Variants of an antibody Fv against a Shewanella OmpA family protein

The starting design was an antibody Fv set against a helical stretch and a neighbouring loop of an OmpA family protein from Shewanella. Every structure and binding outcome here was computed, not measured.

Target: MKSLAAFLLLLSANAMAQCDNANHVFDIPYAKNSSYFAGQYAKQLDSFSQTSASDQGYLLLEFKVDPSQLSTEAQQYNKWLAERRIDRVKSYLNKAEYPAPVITRILTASTNVDRSVSLTWCPNEPEAVTMQVASKDE

Starting design: VH: QVQLVQSGAEVKKPGASVKVSCKAFGYTSTRYIMHWVRQAPGQGLEWVGWIIPVLGDTNYAQKFQGRVTMTRDTSISTAYMELSRLRSDDTAVYYCARSEYKTPALDIWGQGTMVTVSS VL: DIQMTQSPSSVSASVGDRVTIACRASESIFNELNWYQQRPGKAPQLLIYAADNLESGVPSRFSGSGSGTDFTLTINSLQPEDFATYYCQQIGEDHYTFGGGTKLEIK

Predicted starting complex, target first:
Amino acid sequence: MKSLAAFLLLLSANAMAQCDNANHVFDIPYAKNSSYFAGQYAKQLDSFSQTSASDQGYLLLEFKVDPSQLSTEAQQYNKWLAERRIDRVKSYLNKAEYPAPVITRILTASTNVDRSVSLTWCPNEPEAVTMQVASKDE
Amino acid sequence: QVQLVQSGAEVKKPGASVKVSCKAFGYTSTRYIMHWVRQAPGQGLEWVGWIIPVLGDTNYAQKFQGRVTMTRDTSISTAYMELSRLRSDDTAVYYCARSEYKTPALDIWGQGTMVTVSS
Amino acid sequence: DIQMTQSPSSVSASVGDRVTIACRASESIFNELNWYQQRPGKAPQLLIYAADNLESGVPSRFSGSGSGTDFTLTINSLQPEDFATYYCQQIGEDHYTFGGGTKLEIK
Repeated sequence: MKSLAAFLLLLSANAMAQCDNANHVFDIPYAKNSSYFAGQYAKQLDSFSQTSASDQGYLLLEFKVDPSQLSTEAQQYNKWLAERRIDRVKSYLNKAEYPAPVITRILTASTNVDRSVSLTWCPNEPEAVTMQVASKDE
Repeated sequence: QVQLVQSGAEVKKPGASVKVSCKAFGYTSTRYIMHWVRQAPGQGLEWVGWIIPVLGDTNYAQKFQGRVTMTRDTSISTAYMELSRLRSDDTAVYYCARSEYKTPALDIWGQGTMVTVSS
Repeated sequence: DIQMTQSPSSVSASVGDRVTIACRASESIFNELNWYQQRPGKAPQLLIYAADNLESGVPSRFSGSGSGTDFTLTINSLQPEDFATYYCQQIGEDHYTFGGGTKLEIK
């Protein structure tokens, strides 16, 4: 019980933001300044969509942008391109009738930025899952 | 008020180079992408490439790789397209045109620059 | 690159007619297609973006439809000023391509 104060610190570290038991699925890479991805990833999205369940979670699509010394206009361009990249993946999932909710996010990062849309499965926080996730020692 | 004004017509010999300019008026040129499109006499539109003025990065149609260079000078809101090793089938009107970042549609076009390549 | 096949290459019609112009992409581009009008001796002008969105200032007799690979431009109640060449353009990949054009001639 009192050890939950330490878990409070972990929860405040953004573990509660979106995704307690995040499961990385795969990445979809884009070439520089491109909003188009290779056809092999369209096939991968189709296969993923057809083998996925519709409940107990959501799919998180994320794209990282690097603000490093960019003018306001360059930051707006990068945001626009990130939105188009995410929207293209989302459109393919919709066409493939992906059964779960899809949430999208653009992140600001100074390191480890690549030109990929990251797909992450995020379980819902049902009461049973919350009990297990809150002890996250993995 | 918003307009793109291109440099004047050019007559060149085969093997030469040409550099066409496109000056933007009435808007912040670094908030848009600049495209170049050409049209040979009596022919359709052909996309040559684009430049992102805020970055200076370019993307060229495969047909023009190695012969086209797109540049810009943001201090005077001007984009440039240089085409080298000219051939007679490069004879065309060359247009600059802008698009927004969010919707890549060419909403404003320059008046065109006739480039004639003849011996 | 995605190839665009535009048909017909030319059409003759009368003022007041309804005209339909088709564009087909070699692979799915979703709704990422634009339409342009070019009058003789003039630069092209944007008519429709993202398949079915009318550009500001374009008359409502113009409409676009389609998704995936098959797209149409429709002109209802053709006017004399609509005598022009029409081009589709795909933006569904990094190398944008135009259709071959459709010349609209007024009888």

Numbering is sequential along each chain, not by an antibody scheme. Binder residues carry HC (heavy chain) or LC (light chain), and unprefixed residues are the target's.

The HC loops covered the helical surface formed by Glu73, Ala74, Gln76, Tyr77 and Trp80, while HC Asp57 reached Lys32 and Asn33 in the target loop. LC Glu32 formed salt bridges with Arg84 and Arg88, and CDR-L3 lay along Ser34 and Tyr36. Each mutant was built from, and compared with, the best design so far, called the incumbent.

1. The predicted effect of HC Tyr101Leu with LC Asp94Asn on affinity was strongly detrimental. The CDR-H3 tyrosine had rested on Tyr77 and Trp80, with a backbone hydrogen bond to the latter, and the CDR-L3 aspartate had hydrogen-bonded to Ser34. The mutant could not be placed reliably, so its contacts were unknown. Leucine's shorter reach or the loss of the carboxylate could have been responsible, and the starting design stayed.

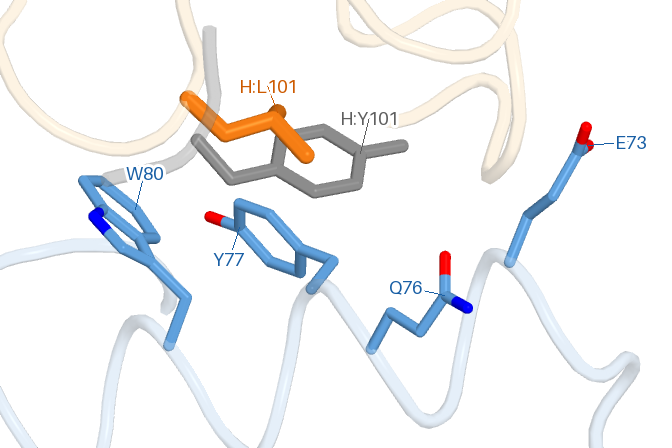
HC Tyr101Leu beside Glu73, Gln76, Tyr77 and Trp80, with the old side chain gray, the new one orange and target residues blue. Here and below, any dashes link polar atoms that lie close in one sampled model; a bond that most other predictions lack is treated as absent in the text.

2. For HC Val54Thr with LC Phe30Ile, the computed call was weaker binding than the incumbent. The valine, in CDR-H2, had sat against Glu73 and Ala74, and the phenylalanine, in CDR-L1, against target Tyr92. No trustworthy arrangement emerged for the mutant. Threonine puts a hydroxyl where a methyl was, and isoleucine lacks a flat ring, so either may have spoiled a nonpolar contact. Neither was kept.

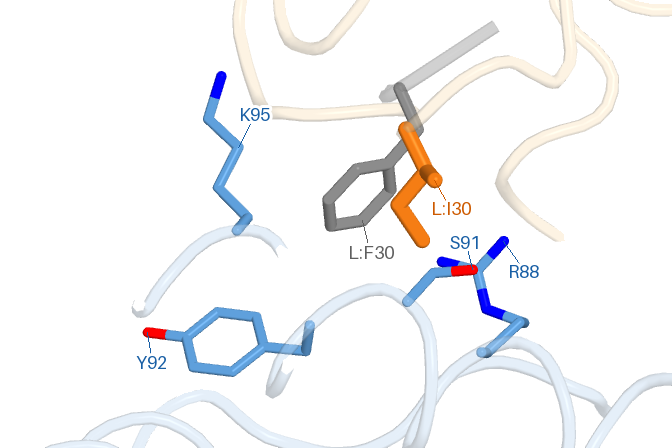
LC Phe30Ile with target Arg88, Ser91, Tyr92 and Lys95.

3. HC Val54Lys with HC Tyr101Leu was predicted to make binding much weaker, and the pair was dropped. Both original residues had leaned on the helix between Glu73 and Trp80, and the new complex was too uncertain to read. Leucine had now appeared in two large losses, which cast suspicion on it, although a long, charged lysine might also have fitted badly against Ala74.

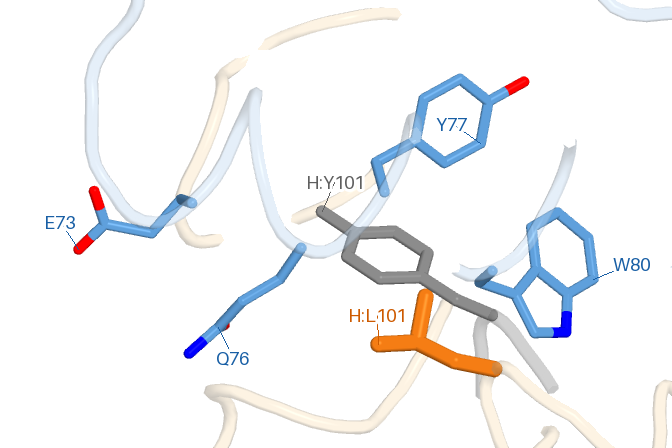
HC Tyr101Leu shown with Glu73, Gln76, Tyr77 and Trp80.

4. With HC Ser29Phe and HC Pro104Asn, the binder outperformed the incumbent in the prediction, and both changes were carried forward. HC position 29, in CDR-H1, made no lasting target contact before or after. In CDR-H3, proline had pressed on Arg84, whereas asparagine only grazed Trp80 and Arg84. The contacts did not explain the gain. Phenylalanine is common at this CDR-H1 position and may have supported the loop from within, or removing proline may have relaxed CDR-H3.

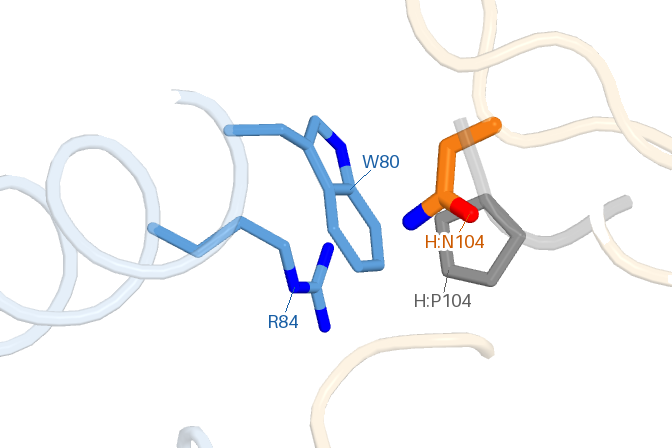
HC Pro104Asn next to Trp80 and Arg84.

5. Versus the incumbent, HC Asp57Ser with LC Asp94Asn was expected to bind far worse. HC Asp57, in CDR-H2, had made a salt bridge to Lys32 and a hydrogen bond to Asn33, while LC Asp94 had hydrogen-bonded to Ser34 and the backbone of Ser35. The mutant gave no dependable structure and was set aside. Removing both carboxylates plausibly loosened the hold on the target loop. LC Asp94Asn had also featured in the first mutant, but never alone.

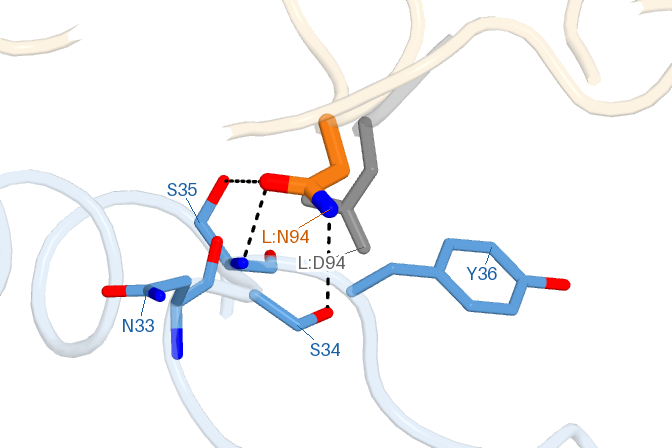
LC Asp94Asn by the target loop residues Asn33, Ser34, Ser35 and Tyr36.

6. From HC Tyr101Arg with LC Glu27Arg, no real effect on affinity was expected, so the incumbent stood. HC Arg101 lay on Trp80 and bonded to it through the backbone, but gave up tyrosine's contacts with Gln76 and Tyr77. In CDR-L1, LC Arg27 lost glutamate's hydrogen bond to Tyr36. Elsewhere, LC Ile91 and LC Asp94 picked up Tyr36, while LC links to Arg84 and target Tyr92 lapsed. These shifts may have cancelled out, and arginine's long, flat-ended side chain may have replaced tyrosine better than leucine could.

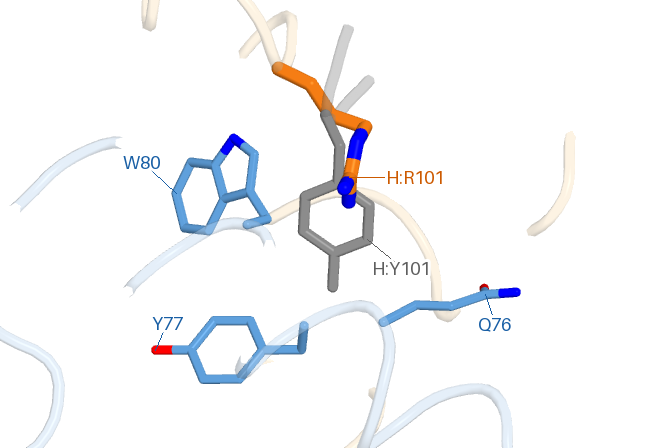
HC Tyr101Arg with Gln76, Tyr77 and Trp80.

7. For HC Asn104Gln with LC Gly92Ala, the modelled binding call was essentially unchanged. The longer glutamine settled against Trp80 and Arg84, and the CDR-L3 alanine kept glycine's backbone hydrogen bond to Arg88. LC Ile91 gained a backbone bond to Arg88, while HC Tyr101 left Gln76. There seemed to be room for slightly larger side chains, but the pair brought no clear benefit and was not retained.

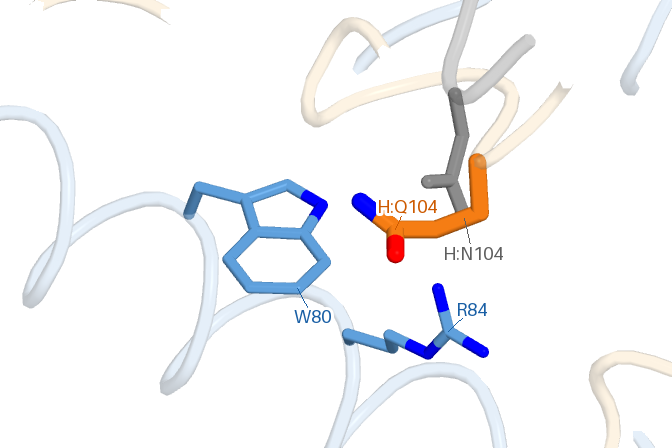
HC Asn104Gln alongside Trp80 and Arg84.

8. HC Asn104Thr with LC Glu93Asp made predicted binding little different, leaving the incumbent in place. Threonine brushed Trp80 and Arg84 as lightly as asparagine had, and the shorter CDR-L3 acid still lay against Tyr36. HC Trp50 and HC Leu55 added contacts with Tyr77 and Ala74, respectively. The salt bridge from HC Asp57 to Lys32 disappeared, suggesting that it was dispensable or could be compensated.

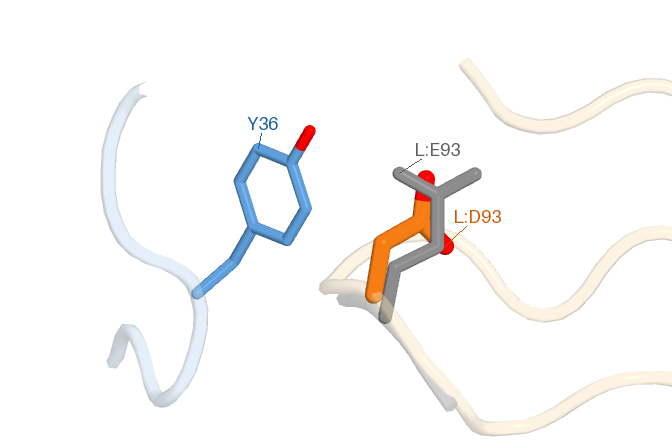
LC Glu93Asp beside Tyr36.

9. Assessed with HC Val54Ser and HC Asn104Met, the binder was predicted to underperform the incumbent. Serine kept valine's contact with Glu73 but not Ala74, and methionine lay on Trp80 without touching Arg84. HC Leu55 reached Ala74, but HC Ile33 came off Trp80 and LC Glu27 lost its bond to Tyr36. A small polar residue may have been a poor substitute for valine, though methionine could also have disturbed the packing around Trp80. Both were discarded.

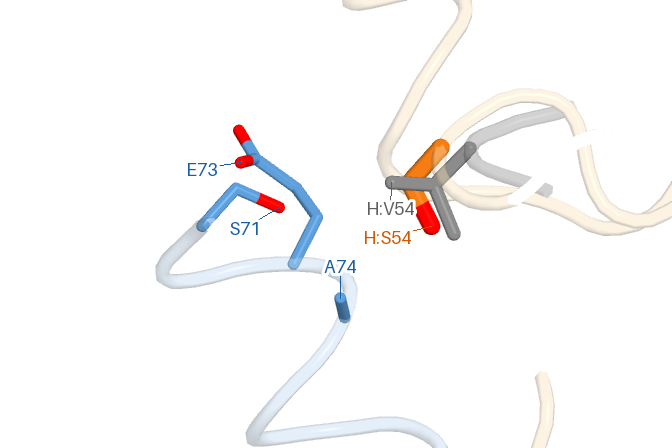
HC Val54Ser near Ser71, Glu73 and Ala74.

10. Against the incumbent, HC Val54Pro with LC Tyr96Leu bound worse in the model and was not adopted. Proline touched Tyr77 as well as Glu73 and Ala74, while the CDR-L3 leucine lost tyrosine's faint contact with Arg84. The Fv shifted on the target, separating HC Ile33 from Trp80, HC Tyr101 from Gln76 and LC Glu27 from Tyr36. Either change might have reshaped its loop, and the extra local contact apparently did not offset the wider losses.

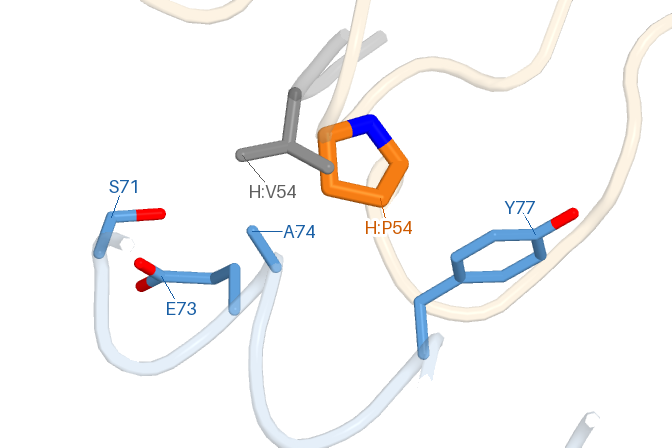
HC Val54Pro with Ser71, Glu73, Ala74 and Tyr77.

11. The computed effect of HC Ile33Leu with LC Gly92Tyr on affinity was beneficial, and this mutant became the incumbent. The CDR-H1 leucine covered Tyr77 and Trp80, as isoleucine had. LC Tyr92 preserved the backbone bond to Arg88 and added packing against Tyr36 and Arg88. An aromatic ring suits both another ring and arginine's flat guanidinium group, making this the more visible explanation, but the two changes arrived together.

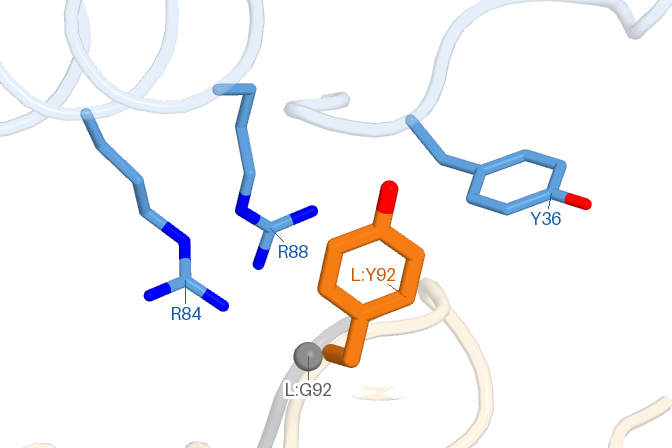
LC Gly92Tyr among Tyr36, Arg84 and Arg88.

12. For HC Ser99Phe alone, the call was improved predicted binding, and the change was kept. The CDR-H3 serine had made no stable target contact, whereas phenylalanine lay against Trp80. HC Asn104 now hydrogen-bonded to Trp80 and Arg84, and the LC Ile91 backbone to Arg88. In exchange, HC Ile52 left Asn33 and HC Tyr101 lost its backbone bond to Trp80. The ring probably filled unused space beside the indole and helped seat the loop.

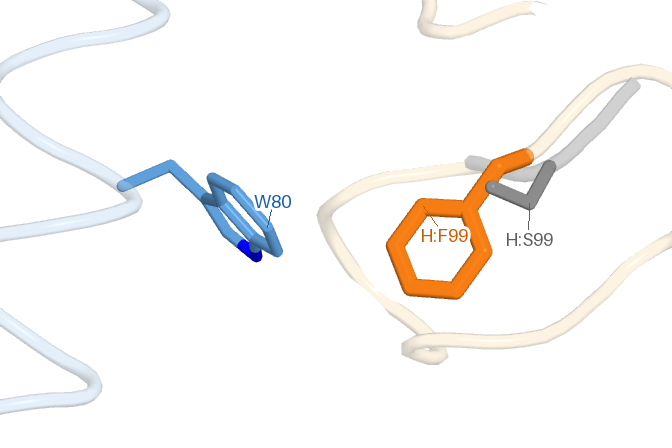
HC Ser99Phe next to Trp80.

13. LC Glu32Tyr was predicted to leave binding about the same and was not carried forward. The CDR-L1 glutamate's salt bridges to Arg84 and Arg88 gave way to a hydrogen bond from tyrosine to Asp87. HC Thr30 gained a hydrogen bond to Glu73, and LC Ile91 lost its bond to Arg88. The salt bridges appeared replaceable, perhaps because charged groups pay heavily to shed water before pairing.

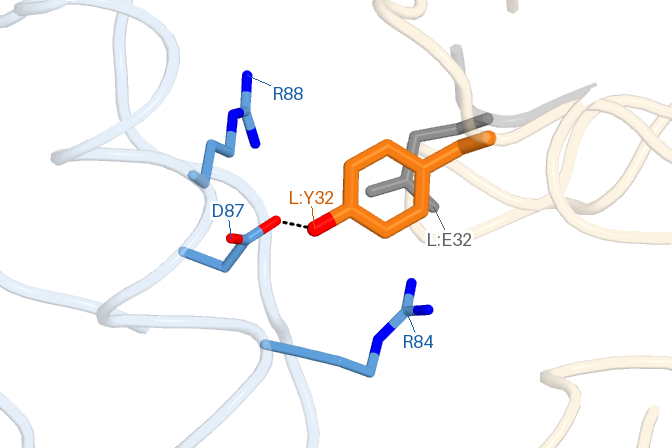
LC Glu32Tyr with Arg84, Asp87 and Arg88.

14. With LC Tyr92Asp, the binder was expected to perform much like the incumbent, so tyrosine stayed. Aspartate traded the ring's packing on Tyr36 and Arg88, and the backbone bond, for a salt bridge to Arg88. LC Glu32 and LC Ile91 lost their links to that arginine, and HC Asn104 its bond to Arg84. Charge pairing seemed to serve about as well as aromatic packing here, possibly with the two acids competing for one partner.

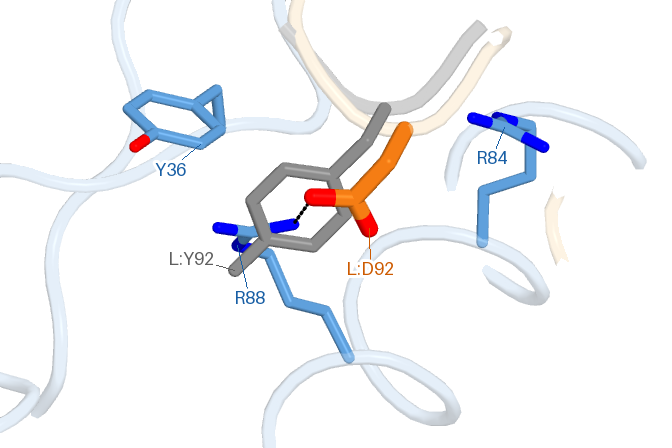
LC Tyr92Asp beside Tyr36, Arg84 and Arg88.

The best design overall was mutant 12, carrying HC Ser29Phe, HC Ile33Leu, HC Ser99Phe, HC Pro104Asn and LC Gly92Tyr. It was predicted to bind far better than the start, with a confidently modelled interface.

Final design: VH: QVQLVQSGAEVKKPGASVKVSCKAFGYTFTRYLMHWVRQAPGQGLEWVGWIIPVLGDTNYAQKFQGRVTMTRDTSISTAYMELSRLRSDDTAVYYCARFEYKTNALDIWGQGTMVTVSS VL: DIQMTQSPSSVSASVGDRVTIACRASESIFNELNWYQQRPGKAPQLLIYAADNLESGVPSRFSGSGSGTDFTLTINSLQPEDFATYYCQQIYEDHYTFGGGTKLEIK

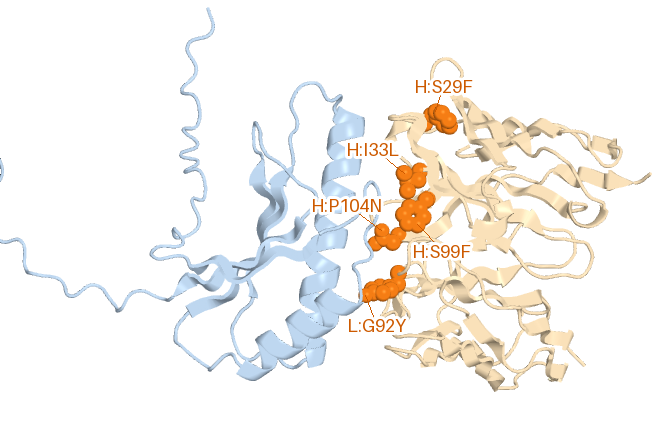
The whole final complex, with the target pale blue, the binder pale orange and side chains that differ from the start as orange spheres.

For this target, the predictions favored nonpolar and aromatic cover over Tyr77 and Trp80, supplied by HC Leu33, HC Ile52, HC Leu55, HC Phe99 and HC Tyr101. Only the phenylalanine's benefit was shown in isolation. Near Arg88 they favored a side chain at LC position 92 that engaged the arginine, whether tyrosine or aspartate, while LC position 32 accepted glutamate or tyrosine. HC Phe29 with a polar residue at HC position 104 also did well, with asparagine, glutamine and threonine all appearing in comparable designs.

The predictions also favored keeping the compact HC Val54 against Glu73 and Ala74, the ring of LC Phe30 on target Tyr92, and the acids HC Asp57 and LC Asp94 on the target loop. The changes to avoid were leucine at HC position 101, neutralizing those aspartates, and replacing HC Val54 with a polar, charged or proline residue. Each of those warnings came from paired changes, so none fixed the blame on a single residue.